The target is a 4-phosphopantetheinyl transferase family protein from Myxococcia, possibly one domain of a longer chain. Enzymes of this family transfer the phosphopantetheine arm of coenzyme A onto carrier proteins.

Target sequence: MIGNDVVDLGDPESRAEGRHPRFDERVFDEAERALIEASGQPERIRWLLWAAKESAYKAARKADPRTVFAPSRFHTERCADAWLTVGIGDRRFRVDVVMGAGHLHAVARGAADPPAAVHSAVARLPALATGSEAVRQLAIARLSRLLAVAPEELAIRREGRIPALWLRGSRSPADLSLSHHGRFVAFACRLP

The site mixes several kinds of surface. One helix offers the acidic residues Glu13 and Glu17, and a loop follows with Arg19, His20, Pro21 and Arg22. Phe23, Trp47 and Trp50 add aromatic surface, with Asp5 and Glu54 close to Trp50. Phe69, Ala70 and Pro71 form a greasy patch, while Lys58, Arg61, Arg136, Arg158 and Arg161 make another region strongly basic.

The binder is a 64-residue minibinder with three helices.

Starting design: MKSLSDLSLAFKRKQFKFFLKKGMSRKAVLDFFNDDDDDDKDYVSFDSLGFSDEELDEFESDWI

Predicted complex (target, then binder):
Amino acid sequence: MIGNDVVDLGDPESRAEGRHPRFDERVFDEAERALIEASGQPERIRWLLWAAKESAYKAARKADPRTVFAPSRFHTERCADAWLTVGIGDRRFRVDVVMGAGHLHAVARGAADPPAAVHSAVARLPALATGSEAVRQLAIARLSRLLAVAPEELAIRREGRIPALWLRGSRSPADLSLSHHGRFVAFACRLP
Amino acid sequence: MKSLSDLSLAFKRKQFKFFLKKGMSRKAVLDFFNDDDDDDKDYVSFDSLGFSDEELDEFESDWI
Repeated sequence: MIGNDVVDLGDPESRAEGRHPRFDERVFDEAERALIEASGQPERIRWLLWAAKESAYKAARKADPRTVFAPSRFHTERCADAWLTVGIGDRRFRVDVVMGAGHLHAVARGAADPPAAVHSAVARLPALATGSEAVRQLAIARLSRLLAVAPEELAIRREGRIPALWLRGSRSPADLSLSHHGRFVAFACRLP
Repeated sequence: MKSLSDLSLAFKRKQFKFFLKKGMSRKAVLDFFNDDDDDDKDYVSFDSLGFSDEELDEFESDWI
């Protein structure tokens, strides 16, 4: 199961003046707040920890649709150089994070999942495009090249609140996650 | 010093929109803004912030 989240670090929603004054208190546990406070770049760590929780939630709800995203219930249990472990109850997720120019991208997978190829990309939102339209176009463009098919042979459909990839009119076994924030769109895909 | 009651209507609406678009449940968003430790103000609800059902559905549907 895969989830992803992109954060535009320059978006007004990501800046201190756009944040609830008790945000850290209500989102993060004591250990997580200590990581933010100890950092020379507290804003980057704050949004890294947030993106890790949200990407883990997107993965978790695919296995259990009853999963609720209450961020304080998702806990960082390990934070290493380029990846974290996020836990909720007895479930665990490995989250890989890439920092880009003015954004970050988190990709979560079940910690007990078998090894599999994970493909991801981030792009800037085109002018006049909606985030939902642009992220679908990005995913189709990249996945059609990866799978060596024409873009018209792929479709992304909604199954509830979960995106599903279709190839030549049949449901693909690929596990797809979409995200957008501010100026950025992103996807992650786990191929069987 | 900022309390929840000091925050503007526009700011509160932006925060609710942000959290819903990120996949937080409506209950989790309300709990975030109405934490029992914050005993100095009026209860914040979707109605008190002027959200329509259509707006809330739209925000939740943007989440994928």

In the starting model, helix 1 of the binder meets the acidic helix, the loop and the tryptophans, helix 2 meets His20 and Arg26, and the C-terminal end lies by the basic region. Every verdict on binding below rests on a computed estimate of the interface, and the structures are computed too; none of it was measured.

### Step 1: Gln15

The change was lysine in place of Gln15, on helix 1 of the binder. The glutamine side chain had hydrogen-bonded to the backbone of the target's Gly18.

Scored by prediction, the Lys15 variant was strongly detrimental, and the starting design remained the best design so far. The model could not place Lys15 with confidence. A likely reason is that lysine brought a positive charge close to the target's Arg19.

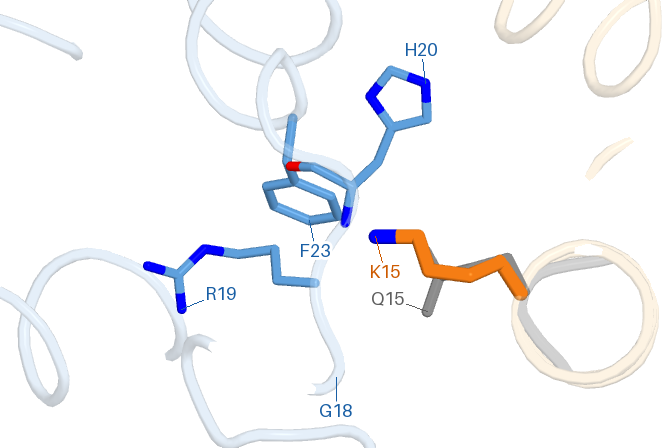
Lysine in place of Gln15 (orange; old side chain gray), laid onto the earlier design's pose, near the target's Gly18, Arg19, His20 and Phe23 (blue). These views use one predicted model apiece and draw its polar contacts as dashes; the text follows the consensus of the predictions, so the two can differ.

### Step 2: Phe18 and Met24

Two changes came together: arginine in place of Phe18 and arginine in place of Met24. Phe18, on helix 1, had packed against the target's Glu13, Trp47 and Trp50. Met24, in the loop after that helix, had packed against Phe69 and Pro71.

Carrying both arginines, the complex was predicted to be far less stable than the best design so far, which was kept. Neither arginine had a trustworthy position. Charged side chains probably suited these largely greasy surroundings poorly, though the pair cannot be separated.

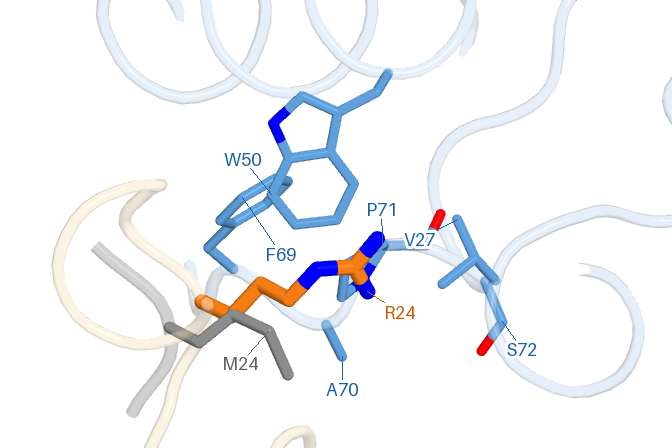
Arginine in place of Met24, laid onto the earlier design's pose, near the target's Trp50, Phe69 and Pro71.

### Step 3: Phe18 and Lys22

The changes were serine in place of Phe18 and glutamate in place of Lys22. Phe18 still packed against Glu13, Trp47 and Trp50 of the target. Lys22, one helical turn further on, formed salt bridges with Asp5 and Glu54 and packed against Trp50.

What was modeled here, serine with glutamate, appeared to impair predicted binding severely, so the best design so far was unchanged. Neither new side chain was placed reliably. Glutamate probably set negative charge against the target's acids, and serine was too small to replace a phenyl ring; their shares are unknown.

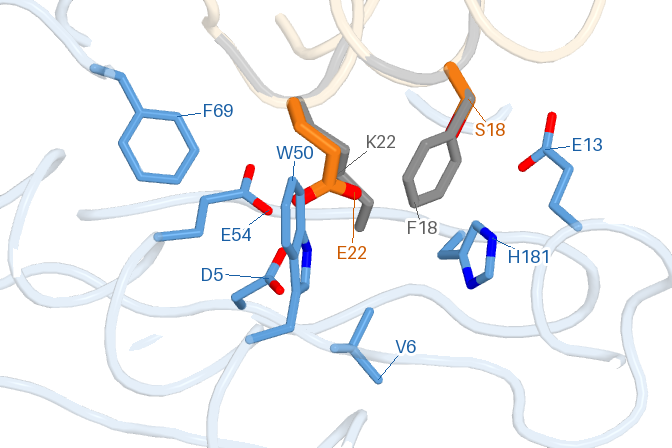
Glutamate in place of Lys22 and serine in place of Phe18, laid onto the earlier design's pose, near the target's Asp5, Glu13, Trp50 and Glu54.

### Step 4: Gln15, Phe18 and Phe32

Three changes were combined: asparagine in place of Gln15, tyrosine in place of Phe18 and glutamine in place of Phe32. The first two positions had the contacts already described. Phe32, on helix 2, packed against the target's His20, Phe23 and Arg26, and its backbone hydrogen-bonded to Arg26.

When the three were modeled together, the complex was strongly destabilized by prediction, and the starting design stayed in place. No dependable contacts could be read for any of them. Glutamine lacks the aromatic ring of Phe32, a plausible contributor, but the trio cannot be untangled.

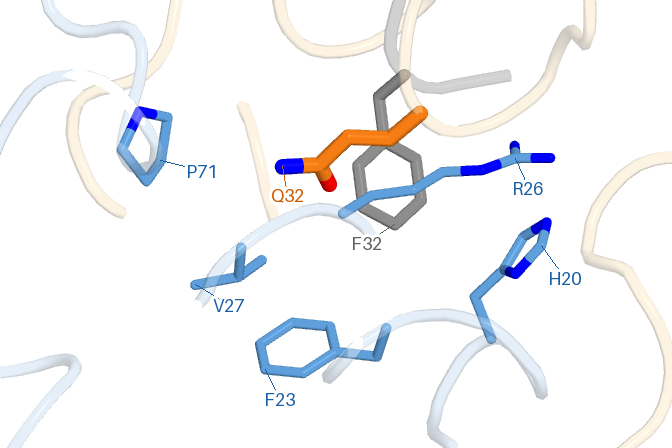
Glutamine in place of Phe32, laid onto the earlier design's pose, near the target's His20, Phe23 and Arg26.

### Step 5: Phe18

Here a single change was made: isoleucine in place of Phe18, the helix 1 residue set against the target's Glu13, Trp47 and Trp50.

Scored by prediction, the Ile18 variant was strongly detrimental, and the best design so far did not change. Ile18 had no reliable placement. Isoleucine is greasy but not aromatic, so greasiness alone was apparently not enough beside the two tryptophans.

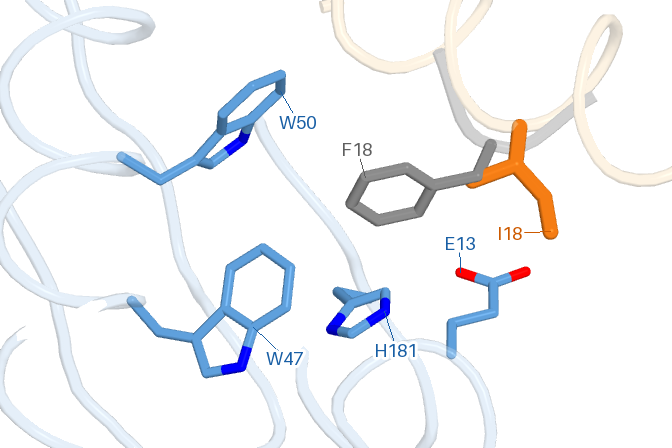
Isoleucine in place of Phe18, near the target's Glu13, Trp47 and Trp50.

### Step 6: Leu4, Phe11 and Met24

The changes were isoleucine in place of Leu4, methionine in place of Phe11 and glutamate in place of Met24. Leu4, in the N-terminal loop, packed against the target's His20. Phe11, early in helix 1, packed against Gly18, Arg19 and His20, and Met24 against Phe69 and Pro71.

Carrying all three, the complex was predicted to be far less stable than the best design so far, still the starting design. The model settled on no clear position for any of them. Glutamate's charge probably fitted poorly against Phe69 and Pro71, but the other two changes may also have contributed.

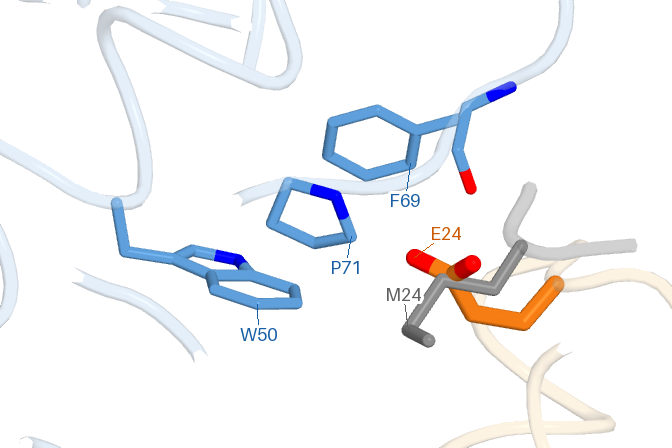
Glutamate in place of Met24, laid onto the earlier design's pose, near the target's Trp50, Phe69 and Pro71.

### Step 7: Ile64

The change was glutamate in place of Ile64, the binder's last residue, which had packed against the target's Leu178.

What was modeled here appeared to enhance predicted binding, and this variant became the best design so far. Glu64 formed salt bridges with the target's Arg136 and Arg158, its backbone hydrogen-bonded to Arg61, and it still packed against Leu178. Elsewhere, the Gln15 side chain gained packing on His20 and a hydrogen bond to its backbone. The likely reason is a negative charge placed among arginines.

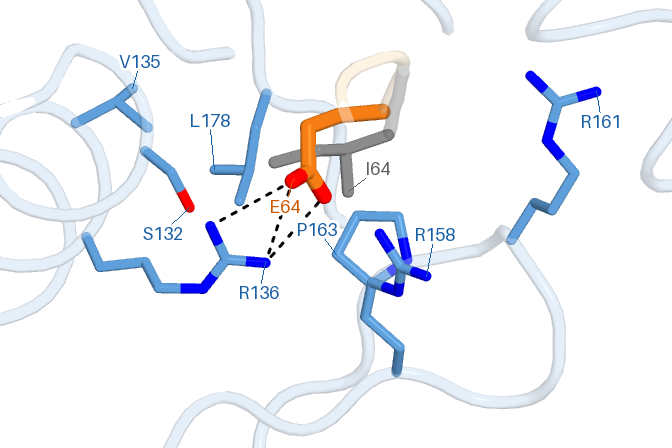
Glutamate in place of Ile64, near the target's Arg136, Arg158 and Leu178.

### Step 8: Asp62 and Glu64

The changes were tyrosine in place of Asp62 and tryptophan in place of Glu64. Asp62, late in helix 3, made only a marginal contact with the target's His180. Glu64 held the contacts gained in the previous step.

When both were modeled, the complex was destabilized by prediction, and the design with Glu64 was kept. Trp64 packed against the target's Tyr57, Lys58, Arg61 and Arg161, with backbone hydrogen bonds to Arg161 and Ser177. Tyr62 packed against His180, and its backbone hydrogen-bonded to Arg161. The binder's Trp63 lost its hydrogen bond to Glu54. Losing Glu64's salt bridges probably outweighed the new packing.

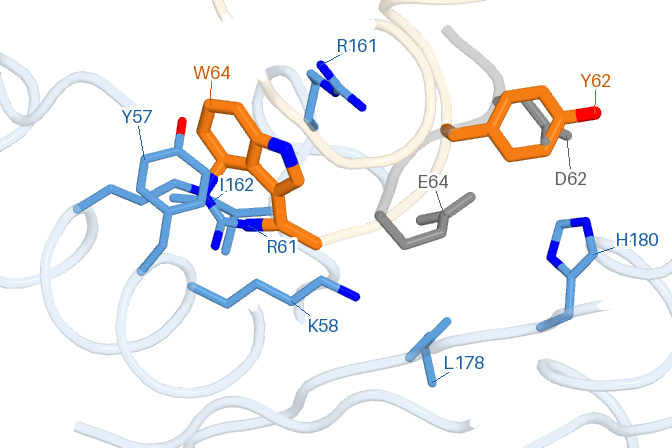
Tryptophan in place of Glu64 and tyrosine in place of Asp62, near the target's Tyr57, Arg61, Arg161 and His180.

### Step 9: Phe19 and Met24

The changes were methionine in place of Phe19 and tryptophan in place of Met24. Phe19, on helix 1, packed against the target's Phe23 and Trp50; Met24 sat against Phe69 and Pro71.

Scored by prediction, this double variant was strongly detrimental, and the best design so far stood. Neither residue could be positioned with confidence. Tryptophan is much bulkier than methionine and may not have fitted, while methionine removed an aromatic ring; either could have contributed.

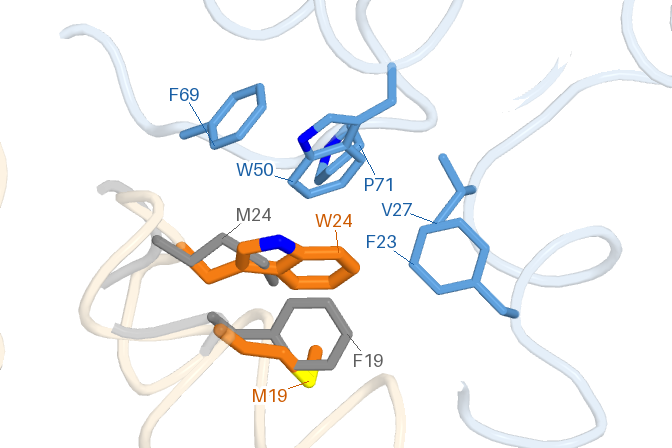
Tryptophan in place of Met24 and methionine in place of Phe19, near the target's Phe23, Trp50, Phe69 and Pro71.

### Step 10: Lys22 and Phe33

The changes were methionine in place of Lys22 and tyrosine in place of Phe33. Lys22 bridged the target's Asp5 and Glu54 and packed against Trp50. Phe33, on helix 2, packed against His20.

Carrying both, the complex was predicted to be far less stable than the best design so far, which was retained. The new side chains had no well-defined contacts. Methionine has no charge to offer the two acids, a likely part of the loss, though tyrosine's share is unknown.

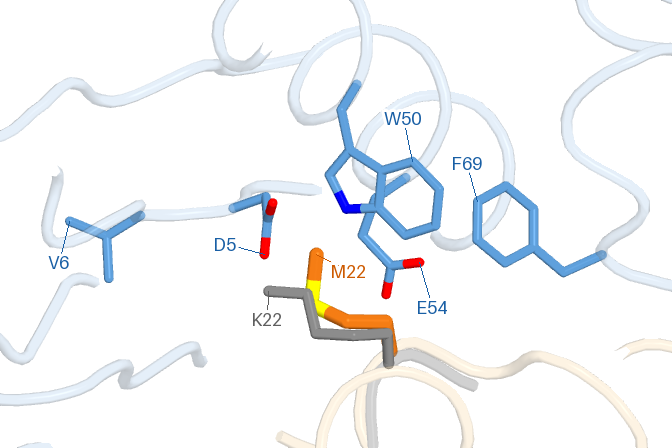
Methionine in place of Lys22, near the target's Asp5, Trp50 and Glu54.

### Step 11: Leu4, Phe11 and Leu20

The changes were alanine in place of Leu4, aspartate in place of Phe11 and phenylalanine in place of Leu20. Leu4 now packed against the target's Pro21 and Arg22, and Phe11 against Gly18 and His20. Leu20, on helix 1, had no lasting contact with the target.

What was modeled here appeared to leave predicted binding about the same, and the best design so far was not replaced. Ala4 packed against His20, Asp11 against Gly18, and Phe20 still had no steady contact. The binder's Leu7 gained packing on Gly18 and His20, while the backbone hydrogen bond from Glu64 to Arg61 was lost. Those shifts may have offset one another.

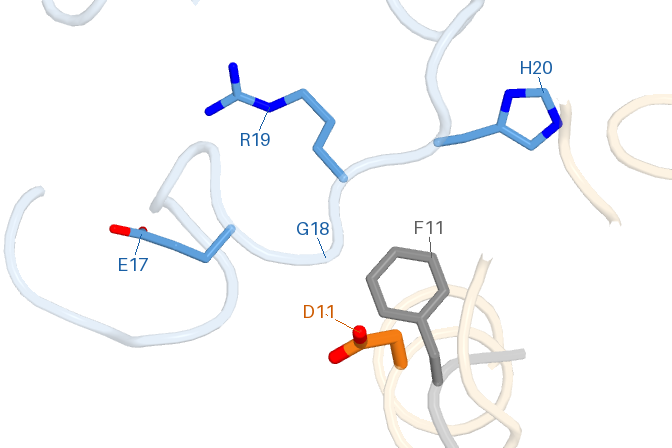
Aspartate in place of Phe11, near the target's Glu17, Gly18, Arg19 and His20.

### Step 12: Phe16 and Asp40

The changes were alanine in place of Phe16, on helix 1, and proline in place of Asp40, in the loop before helix 3. Neither original residue had a steady contact with the target.

When both were modeled, the complex was stabilized by prediction, and this variant became the best design so far. The new residues did not touch the target steadily either. Leu7 gained packing on His20, and Gln15 lost its hydrogen bond to the backbone of Gly18. These contacts do not explain the gain.

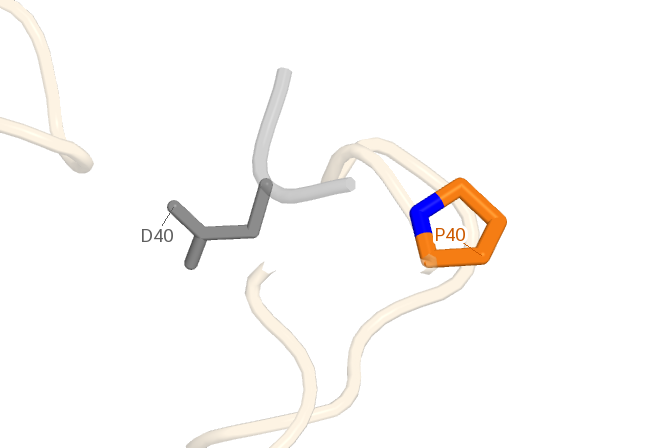
Proline in place of Asp40, with the old binder laid onto the new pose; no target residue lies close enough to be drawn.

### Step 13: Met1 and Trp63

The changes were lysine in place of Met1 and glutamate in place of Trp63. Met1 packed against the target's Pro21 and Arg22. Trp63, next to the C-terminus, packed against Tyr57, Lys58, Arg61 and Arg161, hydrogen-bonded to Glu54, and made a backbone hydrogen bond to Arg158.

Scored by prediction, the pair was beneficial, and both changes were carried forward. Lys1 formed a salt bridge with the target's Glu25, despite lying near the like-charged Arg22. Glu63 formed a salt bridge with Arg136 and a hydrogen bond with Ser132, while Glu64 lost its own bridge to Arg136. The new pairings of opposite charge probably helped, but neither change was isolated.

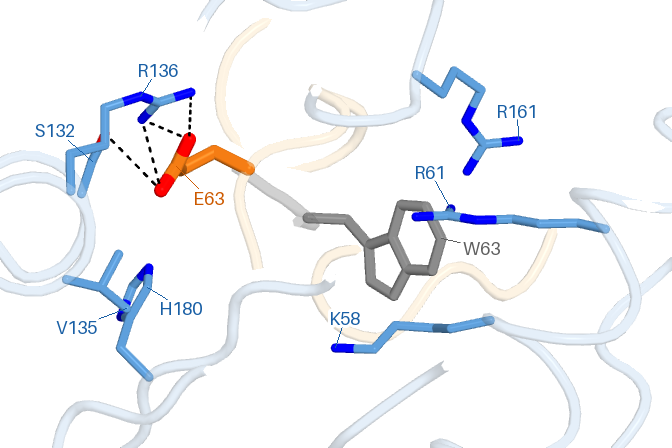
Glutamate in place of Trp63, near the target's Lys58, Arg61, Ser132 and Arg136.

### Step 14: Phe11 and Glu64

The changes were tyrosine in place of Phe11 and glycine in place of Glu64. Phe11 packed against the target's Gly18, Arg19 and His20. Glu64 now bridged Lys58 and Arg61, packed against Lys58 and Leu178, and hydrogen-bonded through its side chain to the backbone of Leu178.

Carrying both, the complex was predicted to be less stable than the best design so far, which was kept. Tyr11 packed against His20 and its side chain hydrogen-bonded to the backbone of Arg19 and His20. Gly64 kept only a backbone hydrogen bond, to Ser179. Glycine has no side chain to form salt bridges, a likely cause, though tyrosine may have contributed.

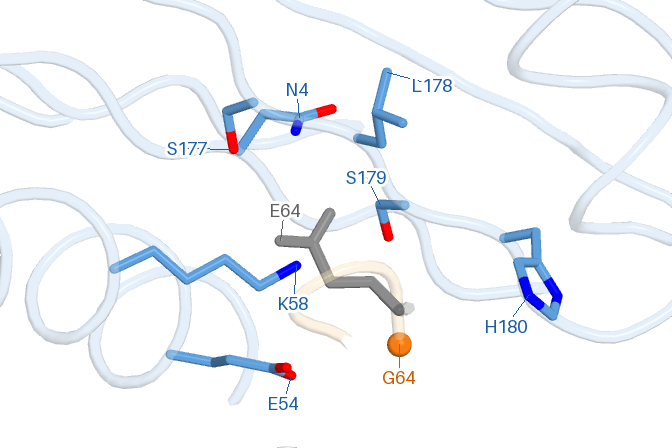
Glycine in place of Glu64, near the target's Lys58, Leu178 and Ser179.

### Step 15: Lys2, Asp62 and Glu63

The changes were proline in place of Lys2, glutamate in place of Asp62 and histidine in place of Glu63. Lys2 packed against the target's Pro21 and made a backbone hydrogen bond to Arg22. Asp62 only grazed Arg158 and Arg161, and Glu63 held Ser132 and Arg136.

What was modeled here appeared to enhance predicted binding, and all three changes were carried forward. Pro2 kept the backbone hydrogen bond, and Glu62 had no steady contact. His63 hydrogen-bonded to Glu54 and Arg61 and packed against Tyr57 and Lys58. Elsewhere, the binder's Lys21 gained a salt bridge with Glu13, while Glu64 lost its bridge to Arg61. Histidine, both polar and aromatic, plausibly suited this mixed surface, but the gain belongs to the set.

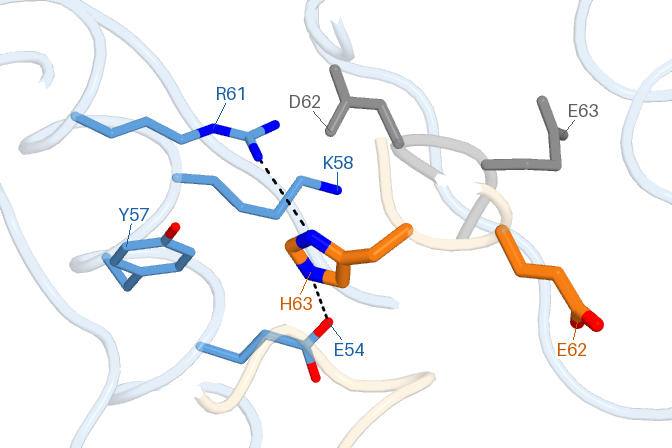
Histidine in place of Glu63 and glutamate in place of Asp62, with the old binder laid onto the new pose, near the target's Glu54, Tyr57, Lys58 and Arg61.

### Step 16: Phe18 and Phe32

The changes were isoleucine in place of Phe18 and tryptophan in place of Phe32. Phe18 kept its place against the target's Glu13, Trp47 and Trp50. Phe32 packed against His20, Arg22, Phe23 and Arg26, with its backbone hydrogen-bonded to Arg26.

When both were modeled, the complex was strongly destabilized by prediction, and the best design so far held. Neither side chain was confidently placed. The loss of the ring at position 18 could be enough, given step 5, so the effect of the larger tryptophan remains unclear.

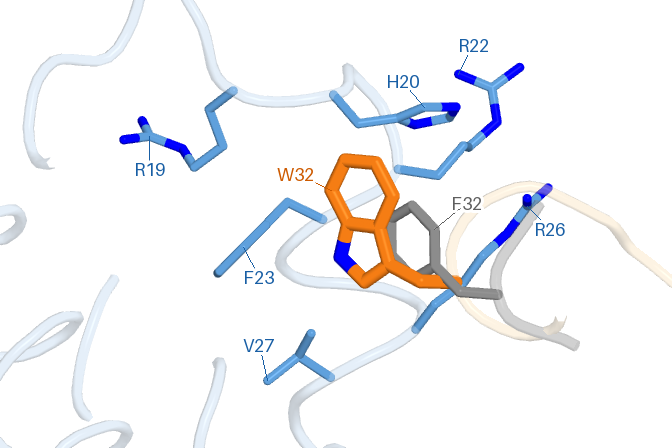
Tryptophan in place of Phe32, laid onto the earlier design's pose, near the target's His20, Arg22, Phe23 and Arg26.

### Step 17: Leu7 and Met24

The changes were isoleucine in place of Leu7 and alanine in place of Met24. Leu7, in the N-terminal loop, packed against the target's His20 and Pro21, and Met24 against Phe69 and Pro71.

Scored by prediction, this variant was strongly detrimental and was not carried forward. Both new residues lacked a dependable position. Alanine is probably too short to fill methionine's place, but the isoleucine was never tested apart from it.

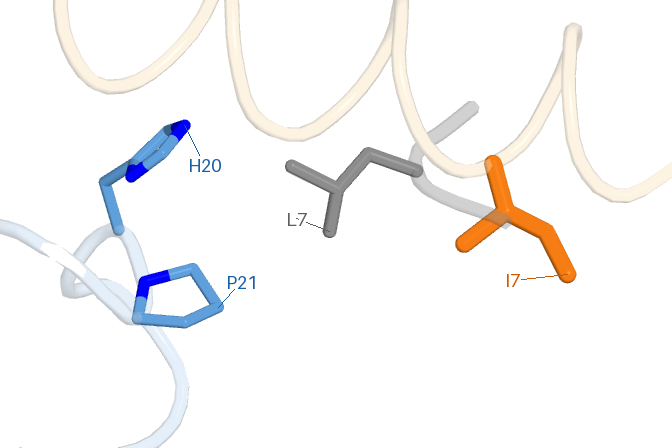
Isoleucine in place of Leu7, near the target's His20 and Pro21.

### Step 18: Leu4 and Asp38

The changes were isoleucine in place of Leu4 and histidine in place of Asp38. Leu4 packed against the target's His20, Pro21 and Arg22. Asp38, in the loop after helix 2, formed a salt bridge with Arg26.

Carrying both, the complex was predicted to be less stable than the best design so far, which was kept. Ile4 still packed against His20 and Arg22 but lost Pro21, and His38 had no steady contact. The lost salt bridge is a likely contributor.

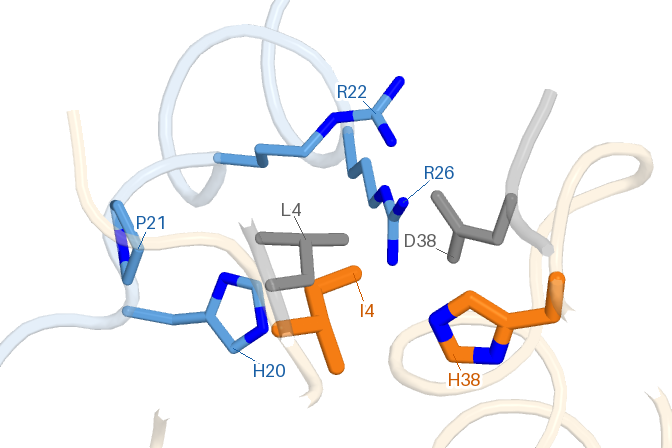
Isoleucine in place of Leu4 and histidine in place of Asp38, near the target's His20, Pro21, Arg22 and Arg26.

### The best design overall

The design from step 15 finished as the best, and it was predicted to bind far better than the starting design. It differs by Lys1, Pro2, Ala16, Pro40, Glu62, His63 and Glu64.

Final design: KPSLSDLSLAFKRKQAKFFLKKGMSRKAVLDFFNDDDDDPKDYVSFDSLGFSDEELDEFESEHE

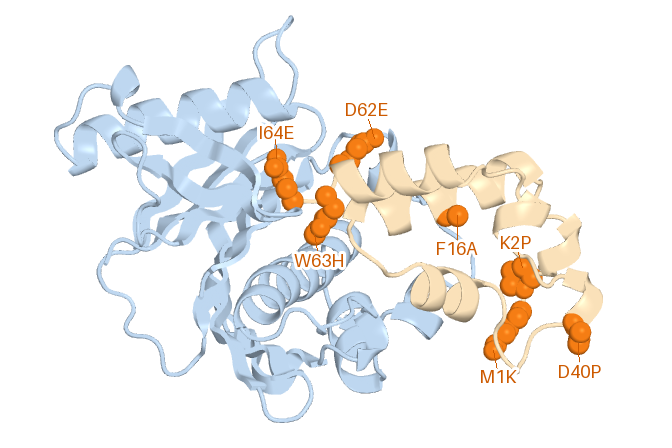
The whole final complex, with the target in pale blue, the binder in pale orange and the side chains that differ from the start as orange spheres.

### What this target wants from a binder

The predictions favor keeping the core of helix 1 intact. Phe18 is the clearest case: isoleucine alone was costly, and arginine, serine and tyrosine also failed in combinations. An aromatic, unadorned ring seems best against Trp47 and Trp50. Gln15 should stay too, since lysine alone was costly. Lys22 suits the acids Asp5 and Glu54; the acidic and uncharged replacements both came with large predicted losses, though always alongside other changes.

Met24 appears to need a greasy side chain of middling size for Phe69 and Pro71. Arginine, glutamate, tryptophan and alanine all appeared in much weaker designs, but never alone. Phe19 and Phe32 are best left as aromatic rings, with the same caution.

At the C-terminal end, the basic region favors negative charge. Glutamate at position 64 helped by itself, and the variants that replaced it with tryptophan or glycine were predicted to be weaker. Position 63 is more open: glutamate and then histidine each arrived in improved sets. Lys1 and Asp38 offer useful charge pairs with Glu25 and Arg26, though neither was tested alone.

Positions 4 and 11 gave mixed results in combinations, so their tolerance is uncertain. Finally, the gain with Ala16 and Pro40 is a reminder that residues away from the target can matter, even when the contacts do not show why.